The target was the diphosphoinositol polyphosphate phosphohydrolase DDP1 from Pichia, an enzyme that removes phosphate from inositol pyrophosphates. The binding site was a surface of loops, strands and short stretches of helix, rich in lysine and arginine, with some exposed hydrophobic side chains. Every structure and binding outcome described here was computed, not measured.

Target sequence: MSYTKKETARVGREHQLYTKDNLRLVAGGIVLDGTHEKVLMISSAKHPDKWIIPKGGIEDDEVEDYGTAALREVWEEAGADCEIVKKIGQYKDHRLEKNSTDIGEWALCEFHFYQMKLKQLAIEWPESSTRLRRWCDYSEAKHELLKSKRPELLLALNDSDIVKNVDLLEYEHSNLKDTQLDNDDQYENI

The starting design was a 63-residue minibinder with three helices: MDFDPFFDQIKAAKTEEELFDVVERMRVHHIKAGNRVTEDDWDDLGELLFDAKERLAEIRAAQ

The predicted pose of the binder on its target:
């Protein structure tokens, strides 16, 4: 099922899907460039100094394929016409998962992220009047996502095929080769 | 829908009672917004709840 691009973004939550446990279903796209060295980021419309990954609520006509929602949100927010490469994974909203507080957890989300490749960028798109977009390398994207308090988006980015810092990758490869043993169960995650 | 004023109100809360009042007003504000809640509003709410949880911990540690 393919997404039909529209001139305006959807608004409101009347068609928003929730899980049986009342989690708001959200889909988003990790749009990588041709060399996988950069990811497409958008500014928050309300807080333009914050940069995030395009994402939004999954709606009732998208129940059969959450990738449809991911493509729609990437189009609406970033003006990017894309193809899905693969589903990256499912993530929980870490900002809301702490369970030792009396504040409550009434704004819980379940995120579904897809890696995408770009077909075309539009000059004008549904949210172009309120959002900027920017290609960021891994170091920039990690910085912005941590600054915006979005570790769940960084986890999704890390699970994508993005090329991480070349100097860091060379350092990590050298250390892994020097110290790695056949029966070593350590994860050398970066 | 505008959740921005709640950021300062969380920071300004000095007691648990004041903080819980801010959180309750946030919840009512969200409910009143209904289908006007945008994706950016959802992002603000997540951050506000994170900040409120941190502020509560600060208040309790100072008691």
């Amino acid at each position: 099922m393919s997404y039909t691009k529209k001139e305006t973004a959807r608004v409101g939550r009347e068609h928003q899907l929730y899980t049986k446990d009342n989690l708001r279903l959200v889909a988003g796209g990790i749009v990588l460039d041709g060399t996988h060295e950069k990811v497409l980021m958008i500014s928050s419309a309300k807080h333009p100094d914050k940069w995030i990954i395009p994402k939004g609520g999954i709606e009732d006509d998208e129940v059969e394929d959450y990738g449809t929602a991911a493509l729609r949100e990437v189009w609406e927010e970033a003006g990017a016409d894309c193809e899905i490469v693969k589903k990256i994974g499912q993530y929980k909203d870490h900002r809301l998962e702490k369970n030792s507080t009396d504040i409550g957890e009434w704004a819980l989300c379940e995120f579904h992220f897809y890696q995408m490749k770009l077909k075309q960028l539009a000059i004008e798109w549904p949210e172009s009047s309120t959002r900027l977009r920017r290609w960021c390398d891994y170091s920039e994207a990690k910085h912005e996502l941590l600054k915006s308090k979005r570790p769940e988006l960084l986890l999704a980015l890390n699970d994508s095929d993005i090329v991480k810092n070349v100097d860091l990758l060379e350092y990590e490869h050298s250390n892994l080769k020097d110290t790695q043993l056949d029966n070593d169960d350590q994860y050398e995650n970066i | 829908m505008d959740f921005d004023p709640f950021f300062d109100q969380i920071k300004a809360a000095k007691t648990e009672e004041e903080l819980f009042d801010v959180v309750e007003r946030m919840r009512v504000h969200h409910i009143k917004a209904g289908n006007r809640v945008t994706e950016d509003d959802w992002d603000d709410l997540g951050e506000l709840l994170f900040d409120a949880k941190e502020r509560l911990a600060e208040i309790r540690a100072a008691q």

At the start, acidic residues on the binder's third helix formed salt bridges with target residues including R24, K46, K55 and R150, while its second helix rested against target W106. Substitutions were always made in the binder, on the best design so far.

The first step combined H30Q, in the second helix, with W42Y, in the third, and came out ahead in the prediction. H30 had packed on target W106, which glutamine only grazed. Tyrosine kept the tryptophan's contact with target R24 but not with C109, and binder E39 gained a salt bridge to target R13. A smaller aromatic ring may have fitted this spot more easily, though neither substitution was tested alone. Both were carried forward.

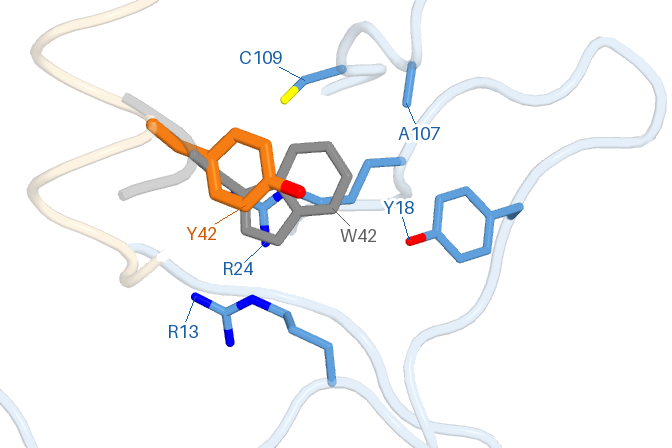
W42Y, with the old side chain in gray, the new one in orange, and target R13, Y18, R24, A107 and C109 in blue. Here and below, any dashes link polar atoms that lie close in one sampled model; the discussion ignores those that don't recur across predictions.

Next came E47A and K53G, both in the third helix, and predicted affinity rose. Alanine gave up the glutamate's salt bridges to target K50 and K149 but still packed on K149. Position 53 made little contact with either side chain. Binder D40 gained hydrogen bonds to target S44 and the A45 backbone, and binder L49 moved from target W106 to L96. Salt bridges at an exposed surface can return little for the water they displace, which may explain why these were dispensable. The pair was kept.

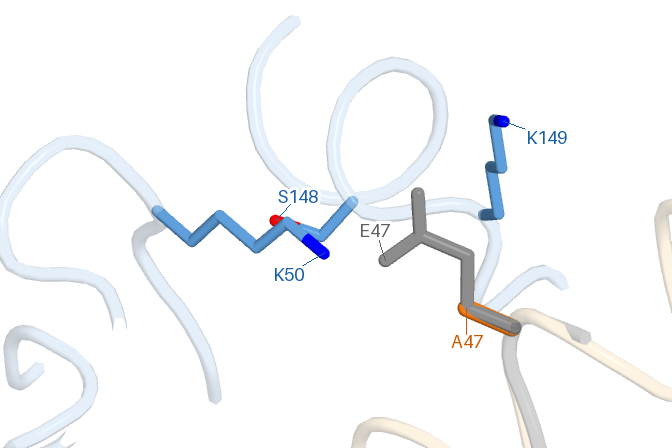
E47A beside target K50, S148 and K149.

With D4A in the first helix and E24D in the second, the prediction was essentially unchanged. The original residues had only brushed target H47 and W106, respectively, and their replacements made no lasting contact. There was apparently little to lose, and the best design so far stayed as it was.

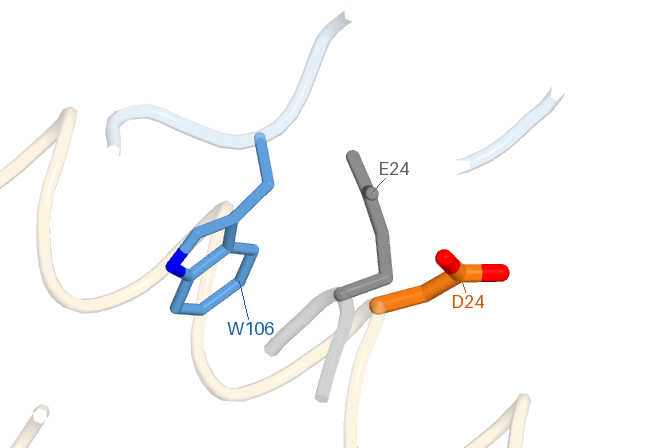
E24D near target W106.

D41S, in the third helix, was disfavored by the calculation. The aspartate had formed a salt bridge with target K46, which the short, neutral serine hardly reached. Binder D2 and D4 paired with that lysine instead, but apparently did not compensate. D41 was retained.

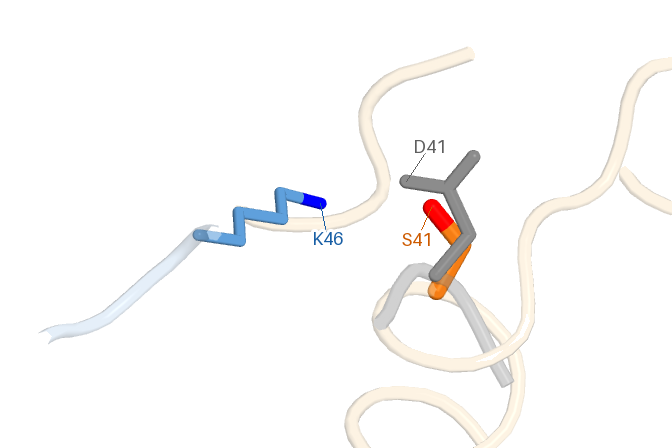
D41S beside target K46.

D51H, farther along the same helix, was predicted to bind better. Histidine lost the aspartate's salt bridge to target K149 but went on packing against it. Binder F7 now packed on that lysine too, D4 hydrogen-bonded to target H47, and M26 regained contact with target W106. A lysine offers a long hydrocarbon stem as well as a charge, and this one seemed to suit neighboring rings. H51 joined the best design so far.

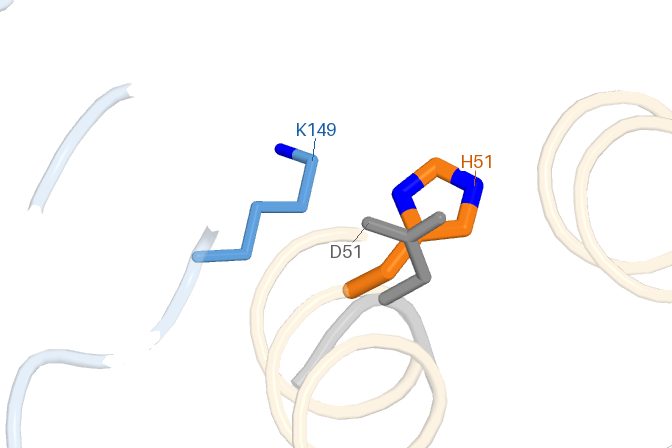
D51H beside target K149.

When M26F and R27K were made together in the second helix, predicted affinity fell. The flexible methionine had packed on target W106, whereas the rigid phenylalanine found no stable partner. Lysine preserved the arginine's packing on W106 but lost its salt bridge to target E105. Either loss could have been responsible, and both substitutions were dropped.

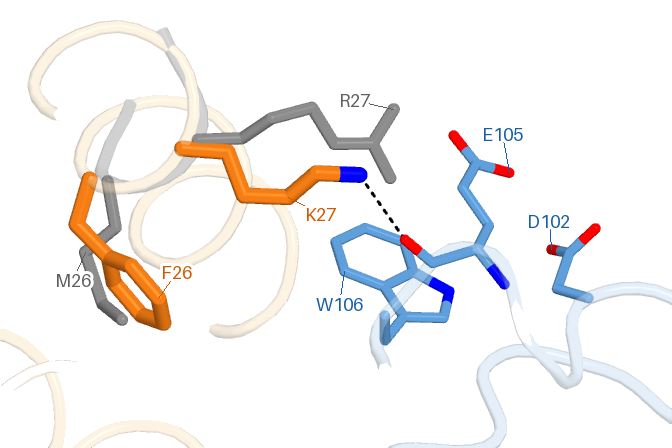
R27K and M26F with target D102, E105 and W106.

F20H, also in the second helix, came out behind in the prediction. Phenylalanine had packed on target L96 and K98, while histidine made no persistent contact. The smaller, more polar ring was probably a poorer match for a leucine and a lysine stem, and F20 stayed.

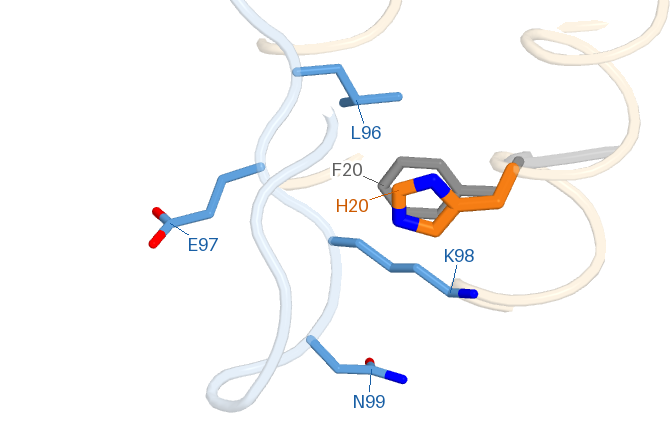
F20H near target L96, E97, K98 and N99.

The following step paired D4E with E39D, at the start of the third helix, and was predicted to bind worse. Glutamate at position 4 kept the hydrogen bond to target H47 and added packing. Aspartate at position 39 kept the salt bridge to target R24, but lost contact with G56 and lay close to the target's acidic E73 and E77. Repulsion there was a plausible cause, although the pairing left this unproven. Neither was kept.

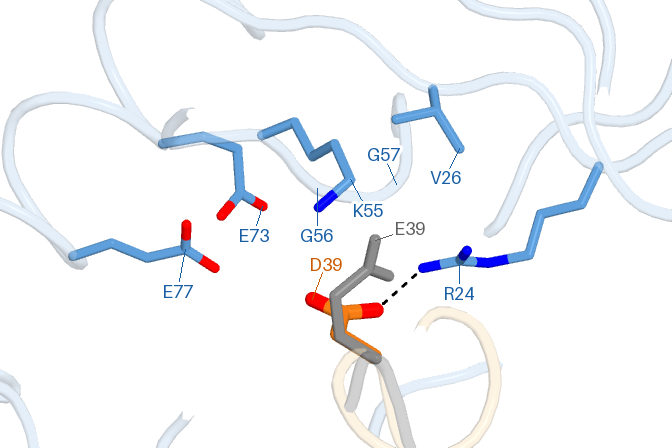
E39D among target R24, V26, K55, G56, G57, E73 and E77.

The calculation disfavored D44S, in the third helix. The aspartate had bridged target K46 and K50 while hydrogen-bonding to H47. Serine retained only a faint contact with H47. As at position 41, this basic loop appeared to need a carboxylate, so the substitution was discarded.

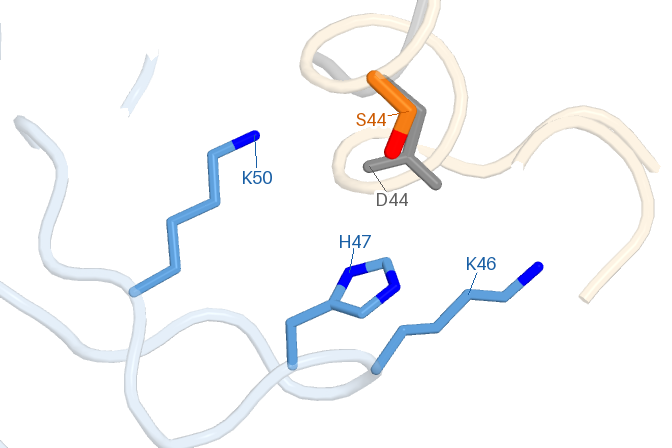
D44S with target K46, H47 and K50.

Predicted affinity fell with F20L and L45A, in the second and third helices. The binder shifted on the target, and leucine at position 20 packed on target E105 and W106 instead of L96 and K98. Position 45 was marginal to the interface before and after. Binder M1, D4 and F7 all lost their contacts. The phenylalanine may have helped hold the binder in place, though shortening L45 could also have contributed. The pair was set aside.

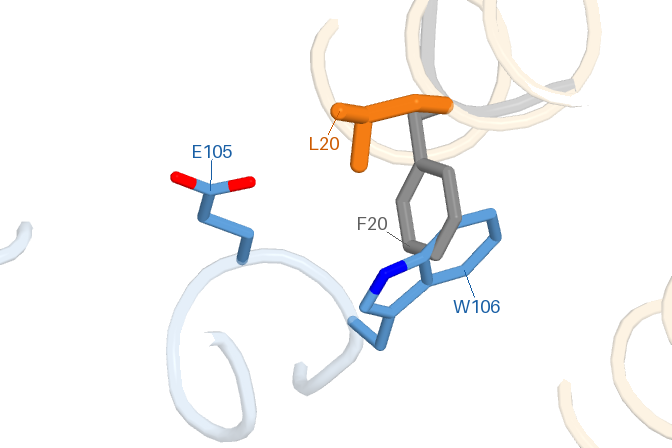
F20L with target E105 and W106, the old binder laid onto the new pose.

A47E and H51D restored two of the starting acids, and the design came out far behind in the prediction. E47 again bridged target K50 and K149, and D51 bridged K149. However, binder D44 lost its salt bridge to K50, F7 left K149, and D4 lost its hydrogen bond to target H47. The added acids may have competed for lysines that already had useful partners, so more salt bridges need not mean a better interface. A47 and H51 remained.

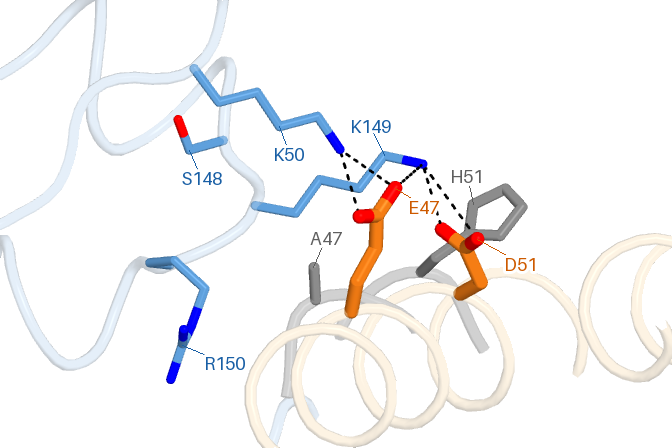
A47E and H51D with target K50, S148, K149 and R150.

F7L, in the first helix, together with the reversion Y42W, was predicted to bind worse. Leucine did not maintain the phenylalanine's packing on target K149. Tryptophan packed on target R24 but lacked the contact with C109 that tyrosine had by then made, and binder V37 lost its backbone hydrogen bond to target R13. This was consistent with a preference for tyrosine, but the effect of F7L could not be separated out. Neither was adopted.

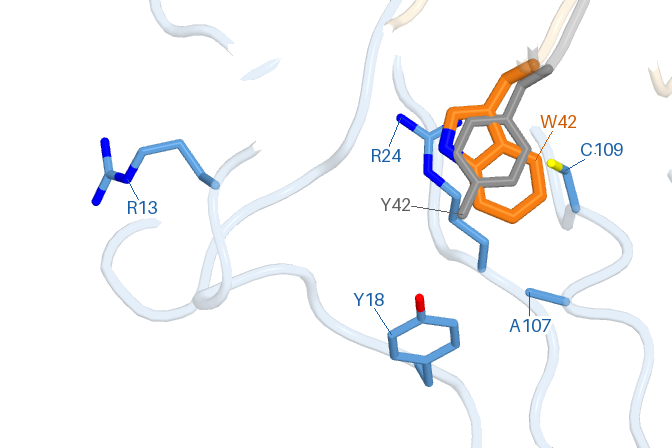
Y42W with target R13, Y18, R24, A107 and C109.

With M26R, in the second helix, predicted affinity fell sharply. Methionine's packing on target W106 disappeared, and the arginine placed a positive charge near target K46. Binder M1 also lost its backbone hydrogen bond to that lysine. Repulsion probably added to the cost of the lost packing, and methionine was retained.

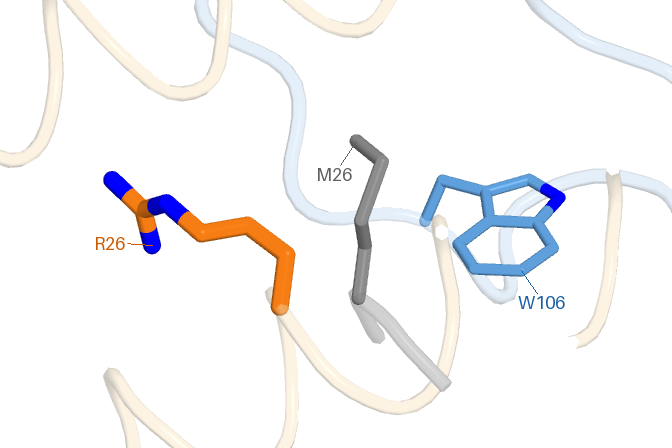
M26R near target W106.

A52E, in the third helix, was strongly disfavored by the calculation. Alanine had packed on target L96, whereas glutamate merely brushed N99. The binder shifted, breaking the contacts of its F7, F20 and V23 with target K149, K98 and L96, respectively. A larger, charged side chain apparently did not fit this hydrophobic contact, so A52 stayed.

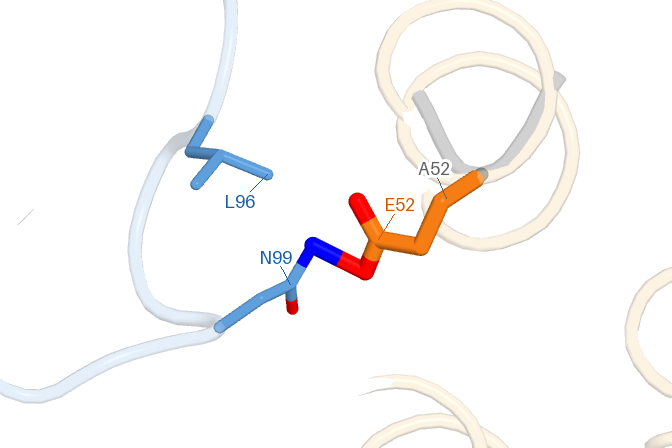
A52E near target L96 and N99.

G46H and L49M, both in the third helix, came out behind in the prediction. Glycine had made little contact, while histidine hydrogen-bonded to target D93 and packed on L108, C109, F111 and R150. Methionine kept the leucine's contact with target W106 and exchanged L108 for L96. Binder D44 lost its salt bridge to target K50, but with so much gained, the contacts did not clearly explain the outcome. The pair was not kept.

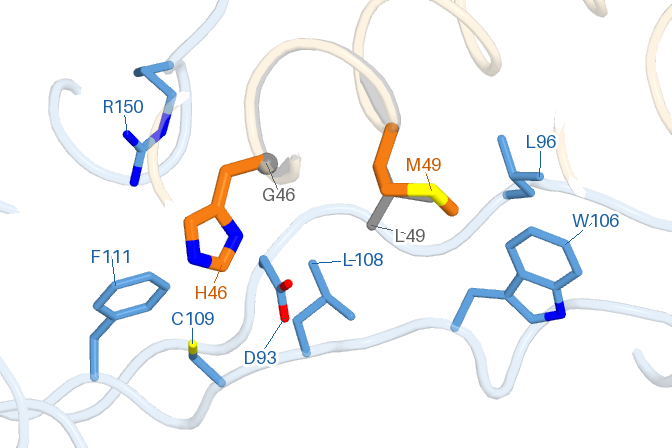
G46H and L49M with target D93, L96, W106, L108, C109, F111 and R150.

The best design overall carried H30Q, W42Y, E47A, D51H and K53G. It was predicted to bind far better than the starting design, with a confidently modelled interface.

Final sequence: MDFDPFFDQIKAAKTEEELFDVVERMRVHQIKAGNRVTEDDYDDLGALLFHAGERLAEIRAAQ

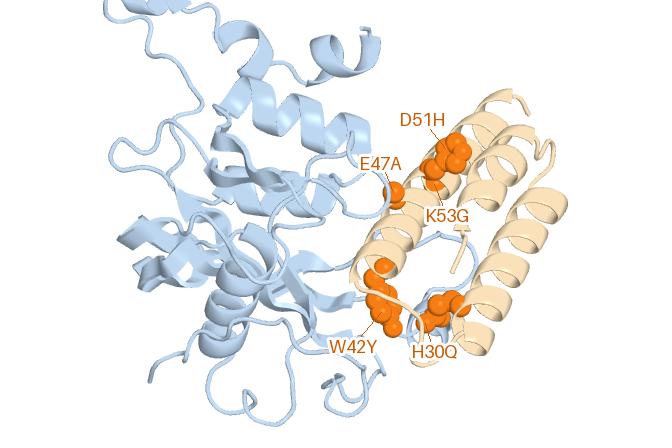
The final complex, with the target in pale blue, the binder in pale orange and the side chains that differ from the start as orange spheres.

For this target, the predictions favored acids in particular places. The clearest cases were binder D41 and D44, facing target K46 and K50. Binder E39 paired with target R24, where the shorter aspartate came close to acidic neighbors. Binder D40 bridged target R131, and D43 bridged K55 and R150, though neither was tested. Around target K149, the predictions favored packing by binder F7 and H51, with alanine at position 47, leaving the salt bridge to binder E54.

The hydrophobic contacts were best served by binder F20 and a small, nonpolar A52 against target L96, and by a flexible M26 against target W106. On weaker evidence from paired substitutions, the predictions also favored binder R27 for target E105, Y42 for target R24 and C109, and G46 with L49 near target L108. They argued against removing the binder's acids at 41 or 44, restoring those at 47 and 51, making position 20 more polar, and introducing arginine at 26 or glutamate at 52.